Target, a type II toxin-antitoxin system PemK/MazF family toxin from Archaea: MERSIDYEKGDVVIFQFPFSEGEKSKKRPSLVVAKLKGNSVILCQITGQPRPDLNILELKRKEFQSGGISRDSYIRPSVLFTINKSRINYKAGKLKQEKIKEVEKELVKIFTK

Starting design, a 78-residue minibinder: NEEELAKALANSIVFLEVNGDEAEEEAKGNGILTPEQQDEIADAMKKLALELGESEERAERMKRRARRLIDKALAKMQ

Predicted complex (target, then binder):
Amino acid sequence: MERSIDYEKGDVVIFQFPFSEGEKSKKRPSLVVAKLKGNSVILCQITGQPRPDLNILELKRKEFQSGGISRDSYIRPSVLFTINKSRINYKAGKLKQEKIKEVEKELVKIFTK
Amino acid sequence: NEEELAKALANSIVFLEVNGDEAEEEAKGNGILTPEQQDEIADAMKKLALELGESEERAERMKRRARRLIDKALAKMQ
């Protein structure tokens, strides 16, 4: 039986790098912005601290449709990366549709400059 | 000077495949995406633009820009 964890655009996921120091304290929340063929996803970085990015967005706990994060954070549309879905530890939540569209609009701005 | 390049890319697109220990840095050192992977990422960005209602012409422009930004980011990692 093929019971895979299915991640969709708008999901906030947690994945954990193997540590450069060998410690287990670095988990990275990230927003799924696209699915790729071959079991990969494009993620957009979420950070707990404001950054000087022009396109940075606030992410408030109230903007989750389900689940959530422990504190208000920031989404960085200019910081994108891919991972294989197998590297995702768990889904922390899903954003409301209006917030997902807000992020997508910033992505379009970045790519159409 | 590598740190200055990293800072210059802070407001740019970074596409990395995360594959293990210090995956972000390994992707920088080994992080050459195949042309197929780069096309797939660029196509995903085009699809996102189309879903938001952009014209085909503008979405195609977005795809080409995405490809160029991926190439720039990968070159910085070498």
């Amino acid at each position: 039986m093929e019971r895979s964890i299915d991640y969709e655009k708008g999901d906030v996921v947690i994945f954990q790098f193997p540590f450069s120091e060998g410690e287990k304290s670095k988990k990275r929340p990230s927003l799924v912005v696209a699915k790729l063929k071959g079991n990969s996803v494009i993620l957009c970085q979420i950070t707990g601290q404001p950054r000087p990015d022009l396109n940075i967005l606030e992410l408030k706990r109230k903007e989750f449709q389900s689940g959530g994060i422990s504190r208000d954070s920031y989404i960085r549309p200019s910081v994108l990366f891919t991972i294989n879905k197998s590297r995702i530890n768990y889904k922390a939540g899903k954003l409301k549709q209006e917030k997902i569209k807000e992020v997508e609009k910033e992505l379009v701005k970045i790519f159409t400059k | 000077n590598e740190e200055e390049l990293a800072k210059a890319l802070a407001n740019s697109i970074v596409f990395l495949e995360v594959n293990g220990d210090e995956a972000e840095e390994e992707a920088k050192g080994n992080g050459i995406l195949t042309p197929e992977q780069q096309d797939e990422i660029a196509d995903a960005m085009k699809k996102l633009a189309l879903e938001l209602g952009e014209s085909e012409e503008r979405a195609e422009r977005m795809k080409r820009r995405a490809r160029r930004l991926i190439d720039k980011a990968l070159a910085k990692m070498q």

The starting site centers on the target's C-terminal helix. Binder helices 2 and 3 lie against it, with M45, M62, R65 and A66 around target F111, and L48 and L52 beside target E104. Binder R58 hydrogen-bonds to target T112, and binder E51 forms a salt bridge with target K9.

Every structure here, and every gain, loss or tie, is a computed estimate rather than a measurement. Mutations are always in the binder, and each variant is compared with the baseline, the best design up to that point.

S12Y+I41T+M45K ranks far worse than the starting design. In that design, binder I41 rests on target T82 and binder M45 on target F111, while binder S12 only grazes target V79. The variant cannot be placed reliably on the target. Making two hydrophobic contact residues polar is a plausible cause, though the bulky tyrosine could also contribute.

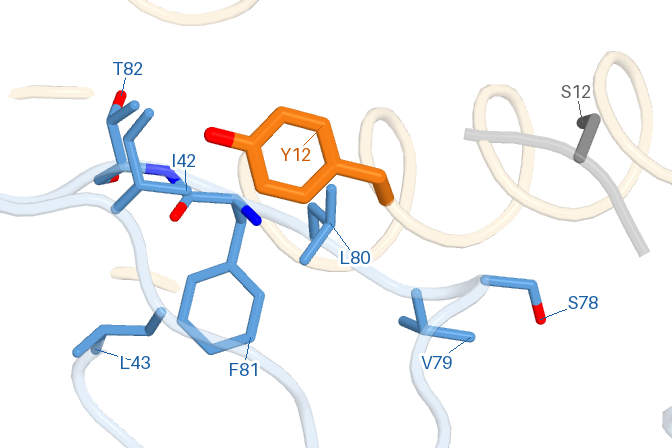
S12Y laid onto the earlier design's pose near target V79, L80 and F81, with the old side chain gray, the new one orange and target residues blue. Here and below, any dashes link polar atoms that lie close in one sampled model; the text goes by what most predictions agree on, which may be fewer bonds.

With L52A, predicted affinity rises, and this becomes the baseline. The helix 2 leucine touches target E104 and V108, whereas alanine reaches only E104. The binder shifts, bringing its I41 against target L36 and its L48 against target V33, while its M62 and R65 lose their packing with target T112. The smaller side chain may let the helix settle differently in this design.

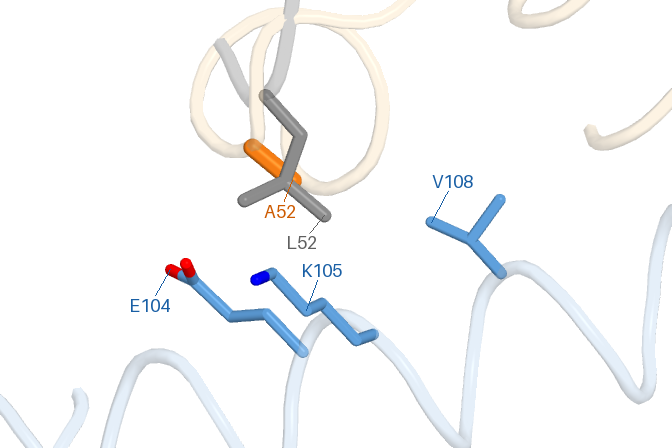
L52A beside target E104, K105 and V108.

F15R+K28D+R58E is strongly disfavored by the calculation. In the baseline, binder F15 on strand 1 lies against target L80, binder K28 on strand 2 has no lasting contact, and binder R58 packs against and hydrogen-bonds to target T112. No dependable bound structure emerges for the variant. Reversing the charge at 58 is one suspect, since a helix C-terminus generally suits positive neighbors better than negative ones.

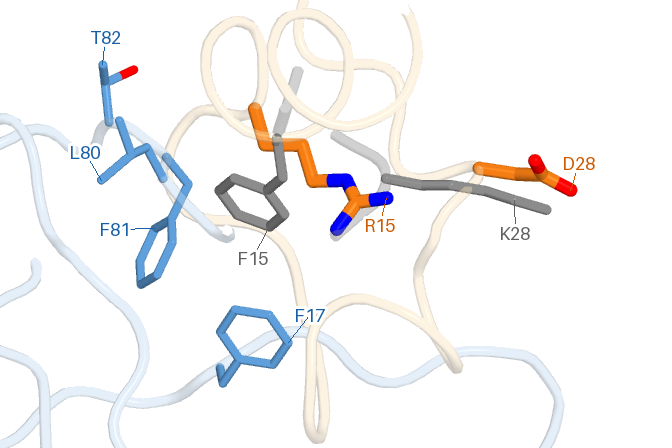
F15R and K28D laid onto the earlier design's pose, with target F17, L80, F81 and T82.

Predicted binding is far stronger with F15R+E25I+K28D, and all three mutations are carried forward. Binder position 15 trades target L80 for V79 and F81, and binder D28 reaches target P18 and F19; binder I25 makes no steady contact. The binder moves again: its I13 meets target P18 and I83, its N11 backbone hydrogen-bonds to target R87, and its I41 leaves target L36 and T82. The previous variant shares F15R+K28D, so the difference lies in keeping R58, adding I25, or both.

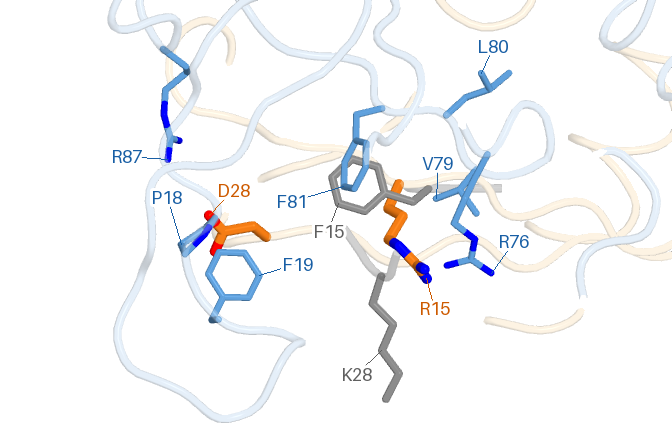
F15R and K28D with target P18, F19, R76, V79, L80, F81 and R87.

L33I leaves predicted affinity about the same, and the baseline stands. Neither side chain at this binder loop position holds a target contact, which fits the indifference to a change in branching. Binder I41 loses its contact with target I42 at no evident cost.

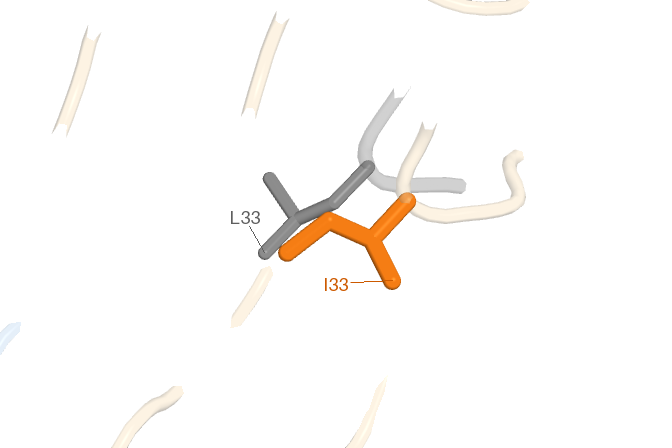
L33I, with no target residue near enough to draw.

The reversion R15F ranks worse. Arginine lies along target V79 and F81, while phenylalanine touches target F17 and F81, and binder I13 and E40 pick up extra contacts. This single change shows that arginine is preferred here despite the like charge of nearby target R76. Its long, flexible chain may suit a partly exposed strand surface, but the contacts alone do not explain the preference.

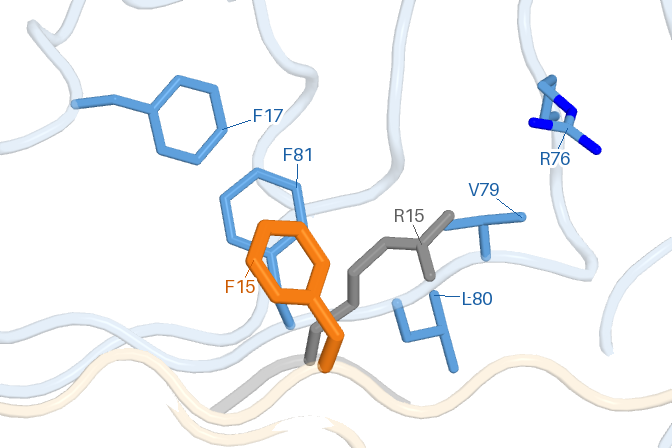
R15F among target F17, R76, V79, L80 and F81.

N11H makes no appreciable difference to the ranking and is not kept. Both residues at this helix 1 position hydrogen-bond to target R87 through the backbone, so the side chain probably matters little to that contact.

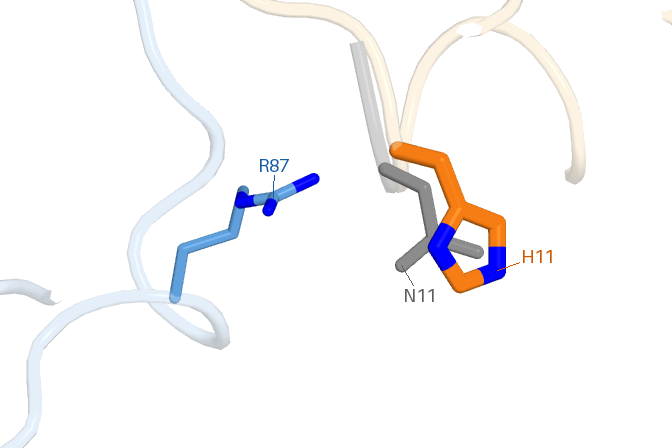
N11H next to target R87.

V14L+D28Y+A52K is expected to reduce affinity. Binder position 14 keeps its backbone hydrogen bond with target T82, and position 28 exchanges target F19 for F17 while staying on P18. Binder K52 reaches beyond target E104 to K105 and V108. More contact is not necessarily better: the lysine meets a like charge as well as an opposite one. Its effect cannot be separated from the other two mutations.

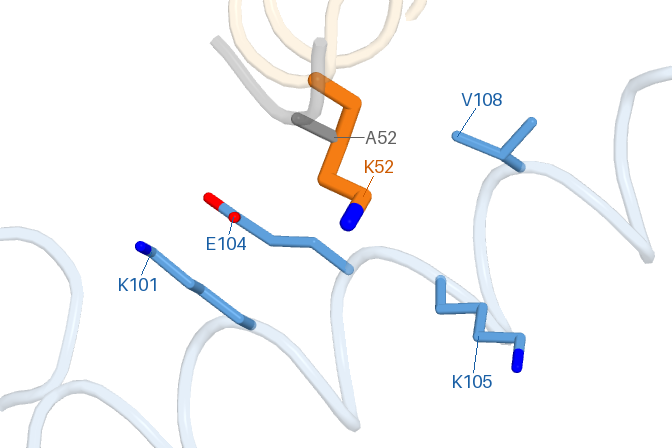
A52K facing target K101, E104, K105 and V108.

Predicted affinity falls with I13L+A52D. Binder L13 retains the isoleucine's contacts with target F15, P18, I83 and R87 and adds F19. Binder D52 touches target V108 but puts a negative charge near target E104, a likely source of repulsion. Binder L48 and M62 also lose target L107, and the hydrogen bond from binder R58 to target T112 disappears. A new salt bridge between binder D28 and target R87 is apparently not enough to compensate.

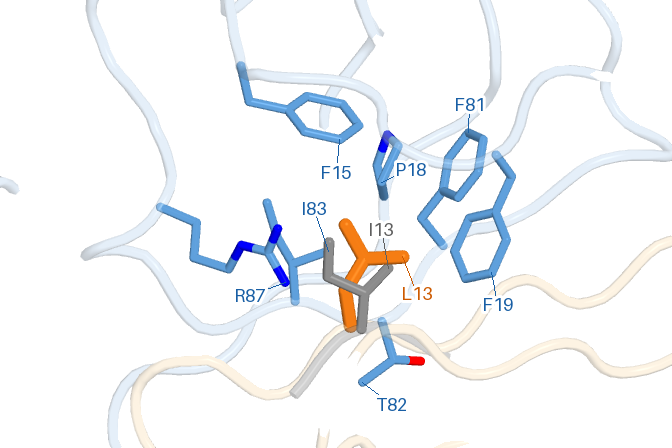
I13L with target F15, P18, F19, I83 and R87.

R67K ranks level with the baseline. The swap preserves a positive charge at a helix 3 position that has no stable contact with the target. Binder I41 trades target I42 for T82, with no clear consequence.

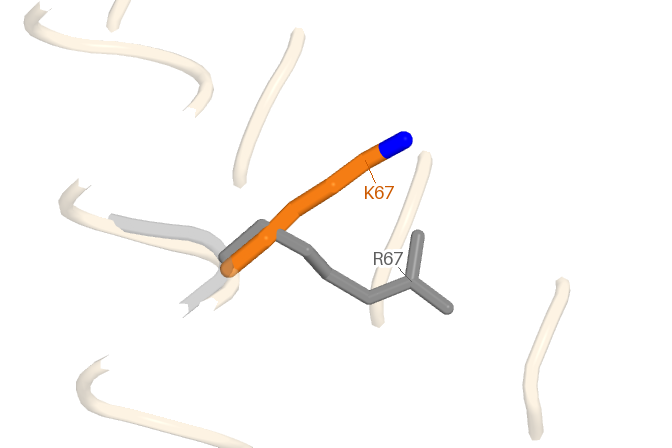
R67K, with no target residue within drawing distance.

With I41H, predicted binding is essentially unchanged. Histidine rests against target I42 as isoleucine does, and binder L33 gains a contact with target T82. This helix 2 position seems to tolerate a more polar ring, although the baseline keeps isoleucine.

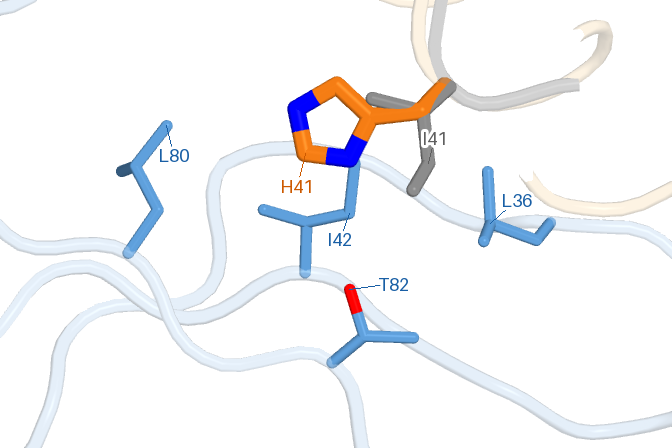
I41H near target L36, I42, L80 and T82.

V14D makes predicted binding far weaker. The valine's backbone hydrogen-bonds to that of target T82, helping pair binder strand 1 with the target strand. Aspartate loses that bond and only brushes target L80, F81 and T82, and binder I41 comes off target I42. Valine favors the extended strand shape and aspartate does so poorly, while its charge is costly to shield from water. Either effect could explain how a side-chain change undoes a backbone contact.

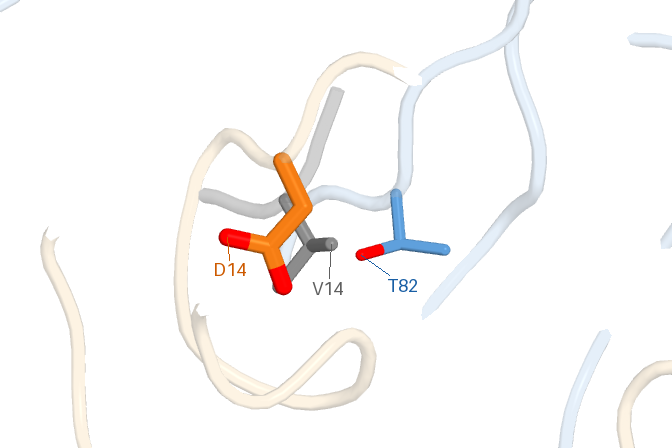
V14D opposite target T82.

A10K+D28N+A52L is neither favored nor disfavored by the calculation. Binder K10 stays at the fringe of the site, and binder N28 keeps target P18 but loses F19. Binder L52 touches target E104 and K105, rather than E104 and V108 as at the start. Alanine's earlier advantage may therefore depend on how the binder sits, or the accompanying mutations may offset the leucine's cost.

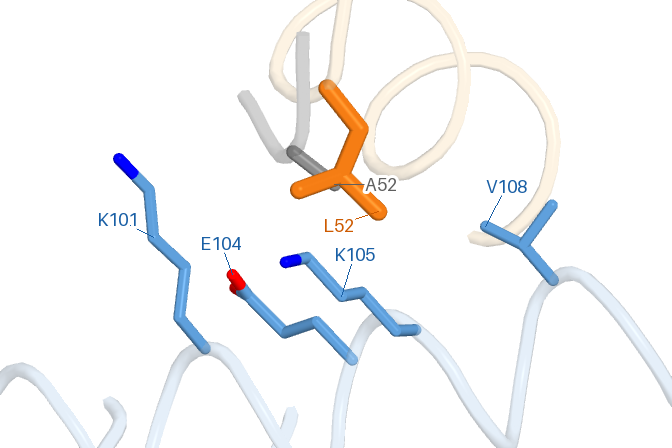
A52L alongside target K101, E104, K105 and V108.

Predicted affinity falls sharply for V18T+E40D+M45S. Binder T18 keeps the backbone pairing with target S78 and the packing against target I110 and F111, and adds a hydrogen bond to S78. Binder D40 gains a salt bridge with target K37. Binder S45, however, no longer reaches target F111, and helix 3 loses contacts with target L107 and I110. The likeliest reading is that the new polar bonds cannot replace hydrophobic cover on this helix, though no mutation is tested alone.

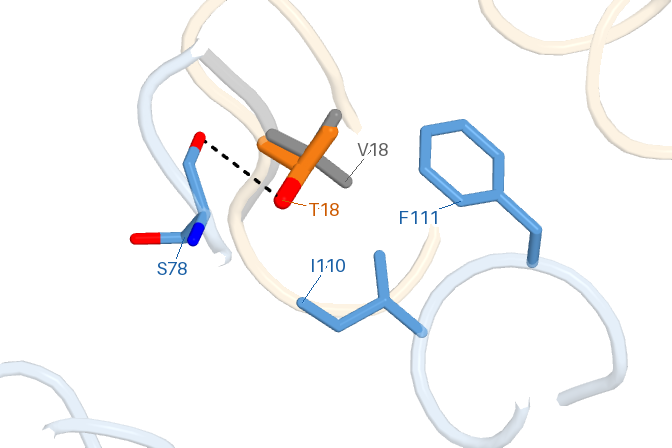
V18T with target S78, I110 and F111.

V18L+A52L+L69P ranks far worse. In the baseline, binder V18 and L69 both press against target F111, and binder A52 against target E104; the variant has no trustworthy placement to compare. Proline lacks the backbone NH that a helix needs and could distort helix 3, while the larger leucine at 18 could crowd the same patch.

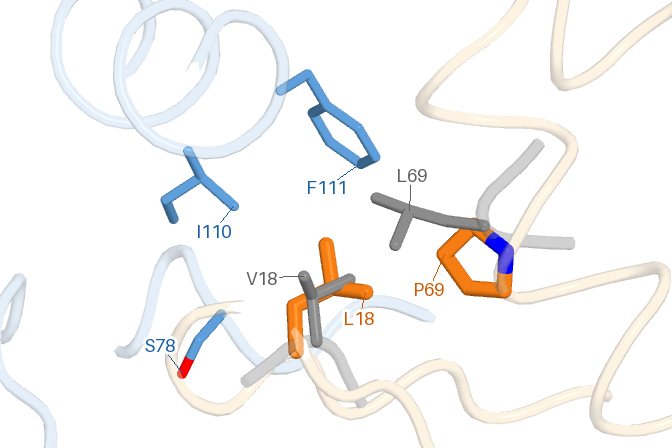
V18L and L69P with target S78, I110 and F111.

R15N+I41L+E54K is expected to reduce affinity greatly. The shorter binder N15 keeps target F81 but loses V79, and binder L41 still meets target I42. In the loop between helices 2 and 3, K54 scarcely reaches target V108, where the glutamate packs. Binder L48, R58 and M62 also lose interactions with the target's C-terminal helix, suggesting that the combination loosens both the strand and helix parts of the interface.

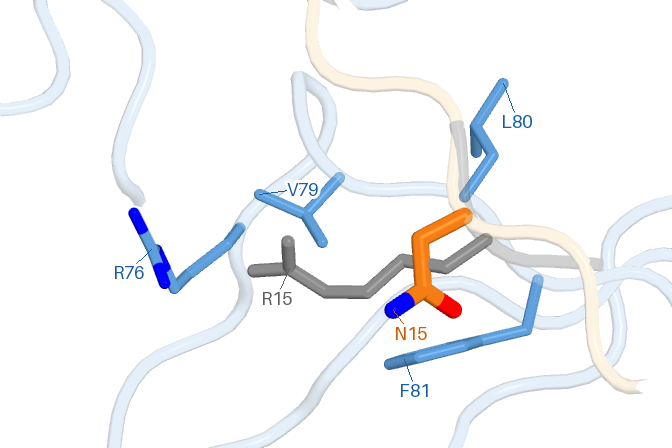
R15N near target R76, V79, L80 and F81.

A27I+D28Y ranks better and becomes the baseline. Binder position 27 has no steady target contact before or after. Position 28 moves from target P18 and F19 to F17, and binder I13 gains target F17 and F81. Tyrosine plausibly suits this aromatic patch, and isoleucine may stabilize strand 2. D28Y also appears in the disfavored V14L+D28Y+A52K, so the gain belongs to the pair rather than to tyrosine alone.

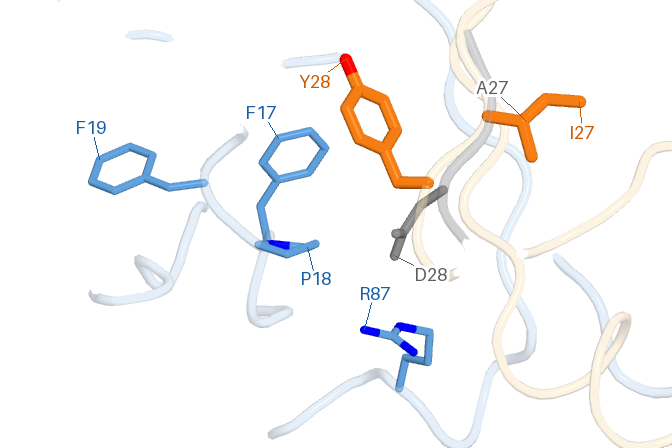
D28Y and A27I with target F17, P18, F19 and R87.

The best design overall carries F15R+E25I+A27I+K28Y+L52A, ranks far better than the start, and has a confidently predicted interface: NEEELAKALANSIVRLEVNGDEAEIEIYGNGILTPEQQDEIADAMKKLALEAGESEERAERMKRRARRLIDKALAKMQ

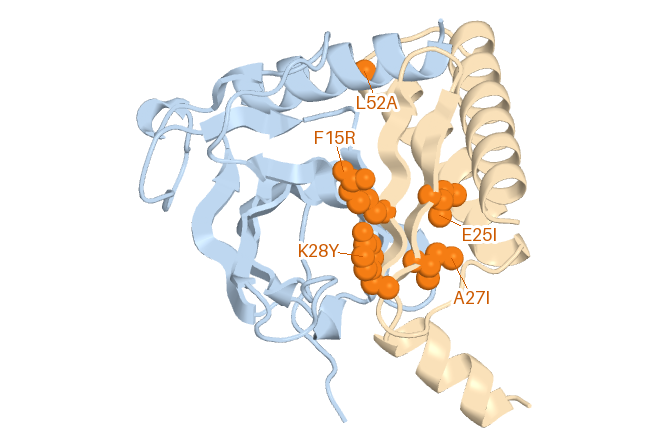
The whole final complex, with the target pale blue, the binder pale orange and side chains that differ from the start as orange spheres.

The predictions favor a binder that pairs with the target's strand while covering its C-terminal helix. Binder V14, L16 and V18 make backbone hydrogen bonds with target T82, L80 and S78, respectively, and strand-forming hydrophobic side chains suit this role. Between them, arginine is preferred over phenylalanine at 15, and binder E17 forms a salt bridge with target R76. An aliphatic residue at 13 and tyrosine at 28, accompanied by I27, cover the patch around target F17.

On the helix, the favored design surrounds target F111 with nonpolar binder V18, M45, M62, A66 and L69. Binder R58 and R65 supply hydrogen bonds at the helix end, binder L48 and E54 add packing, and a small, uncharged residue is the best-supported choice at 52. The single substitutions at binder positions 11, 33, 41 and 67 change little.

The clearest thing to avoid is aspartate at binder position 14. With less certainty, because the evidence comes from combined mutations, the predictions also argue against polar residues at 45, either charge at 52, charge reversal at 54 or 58, and proline in helix 3.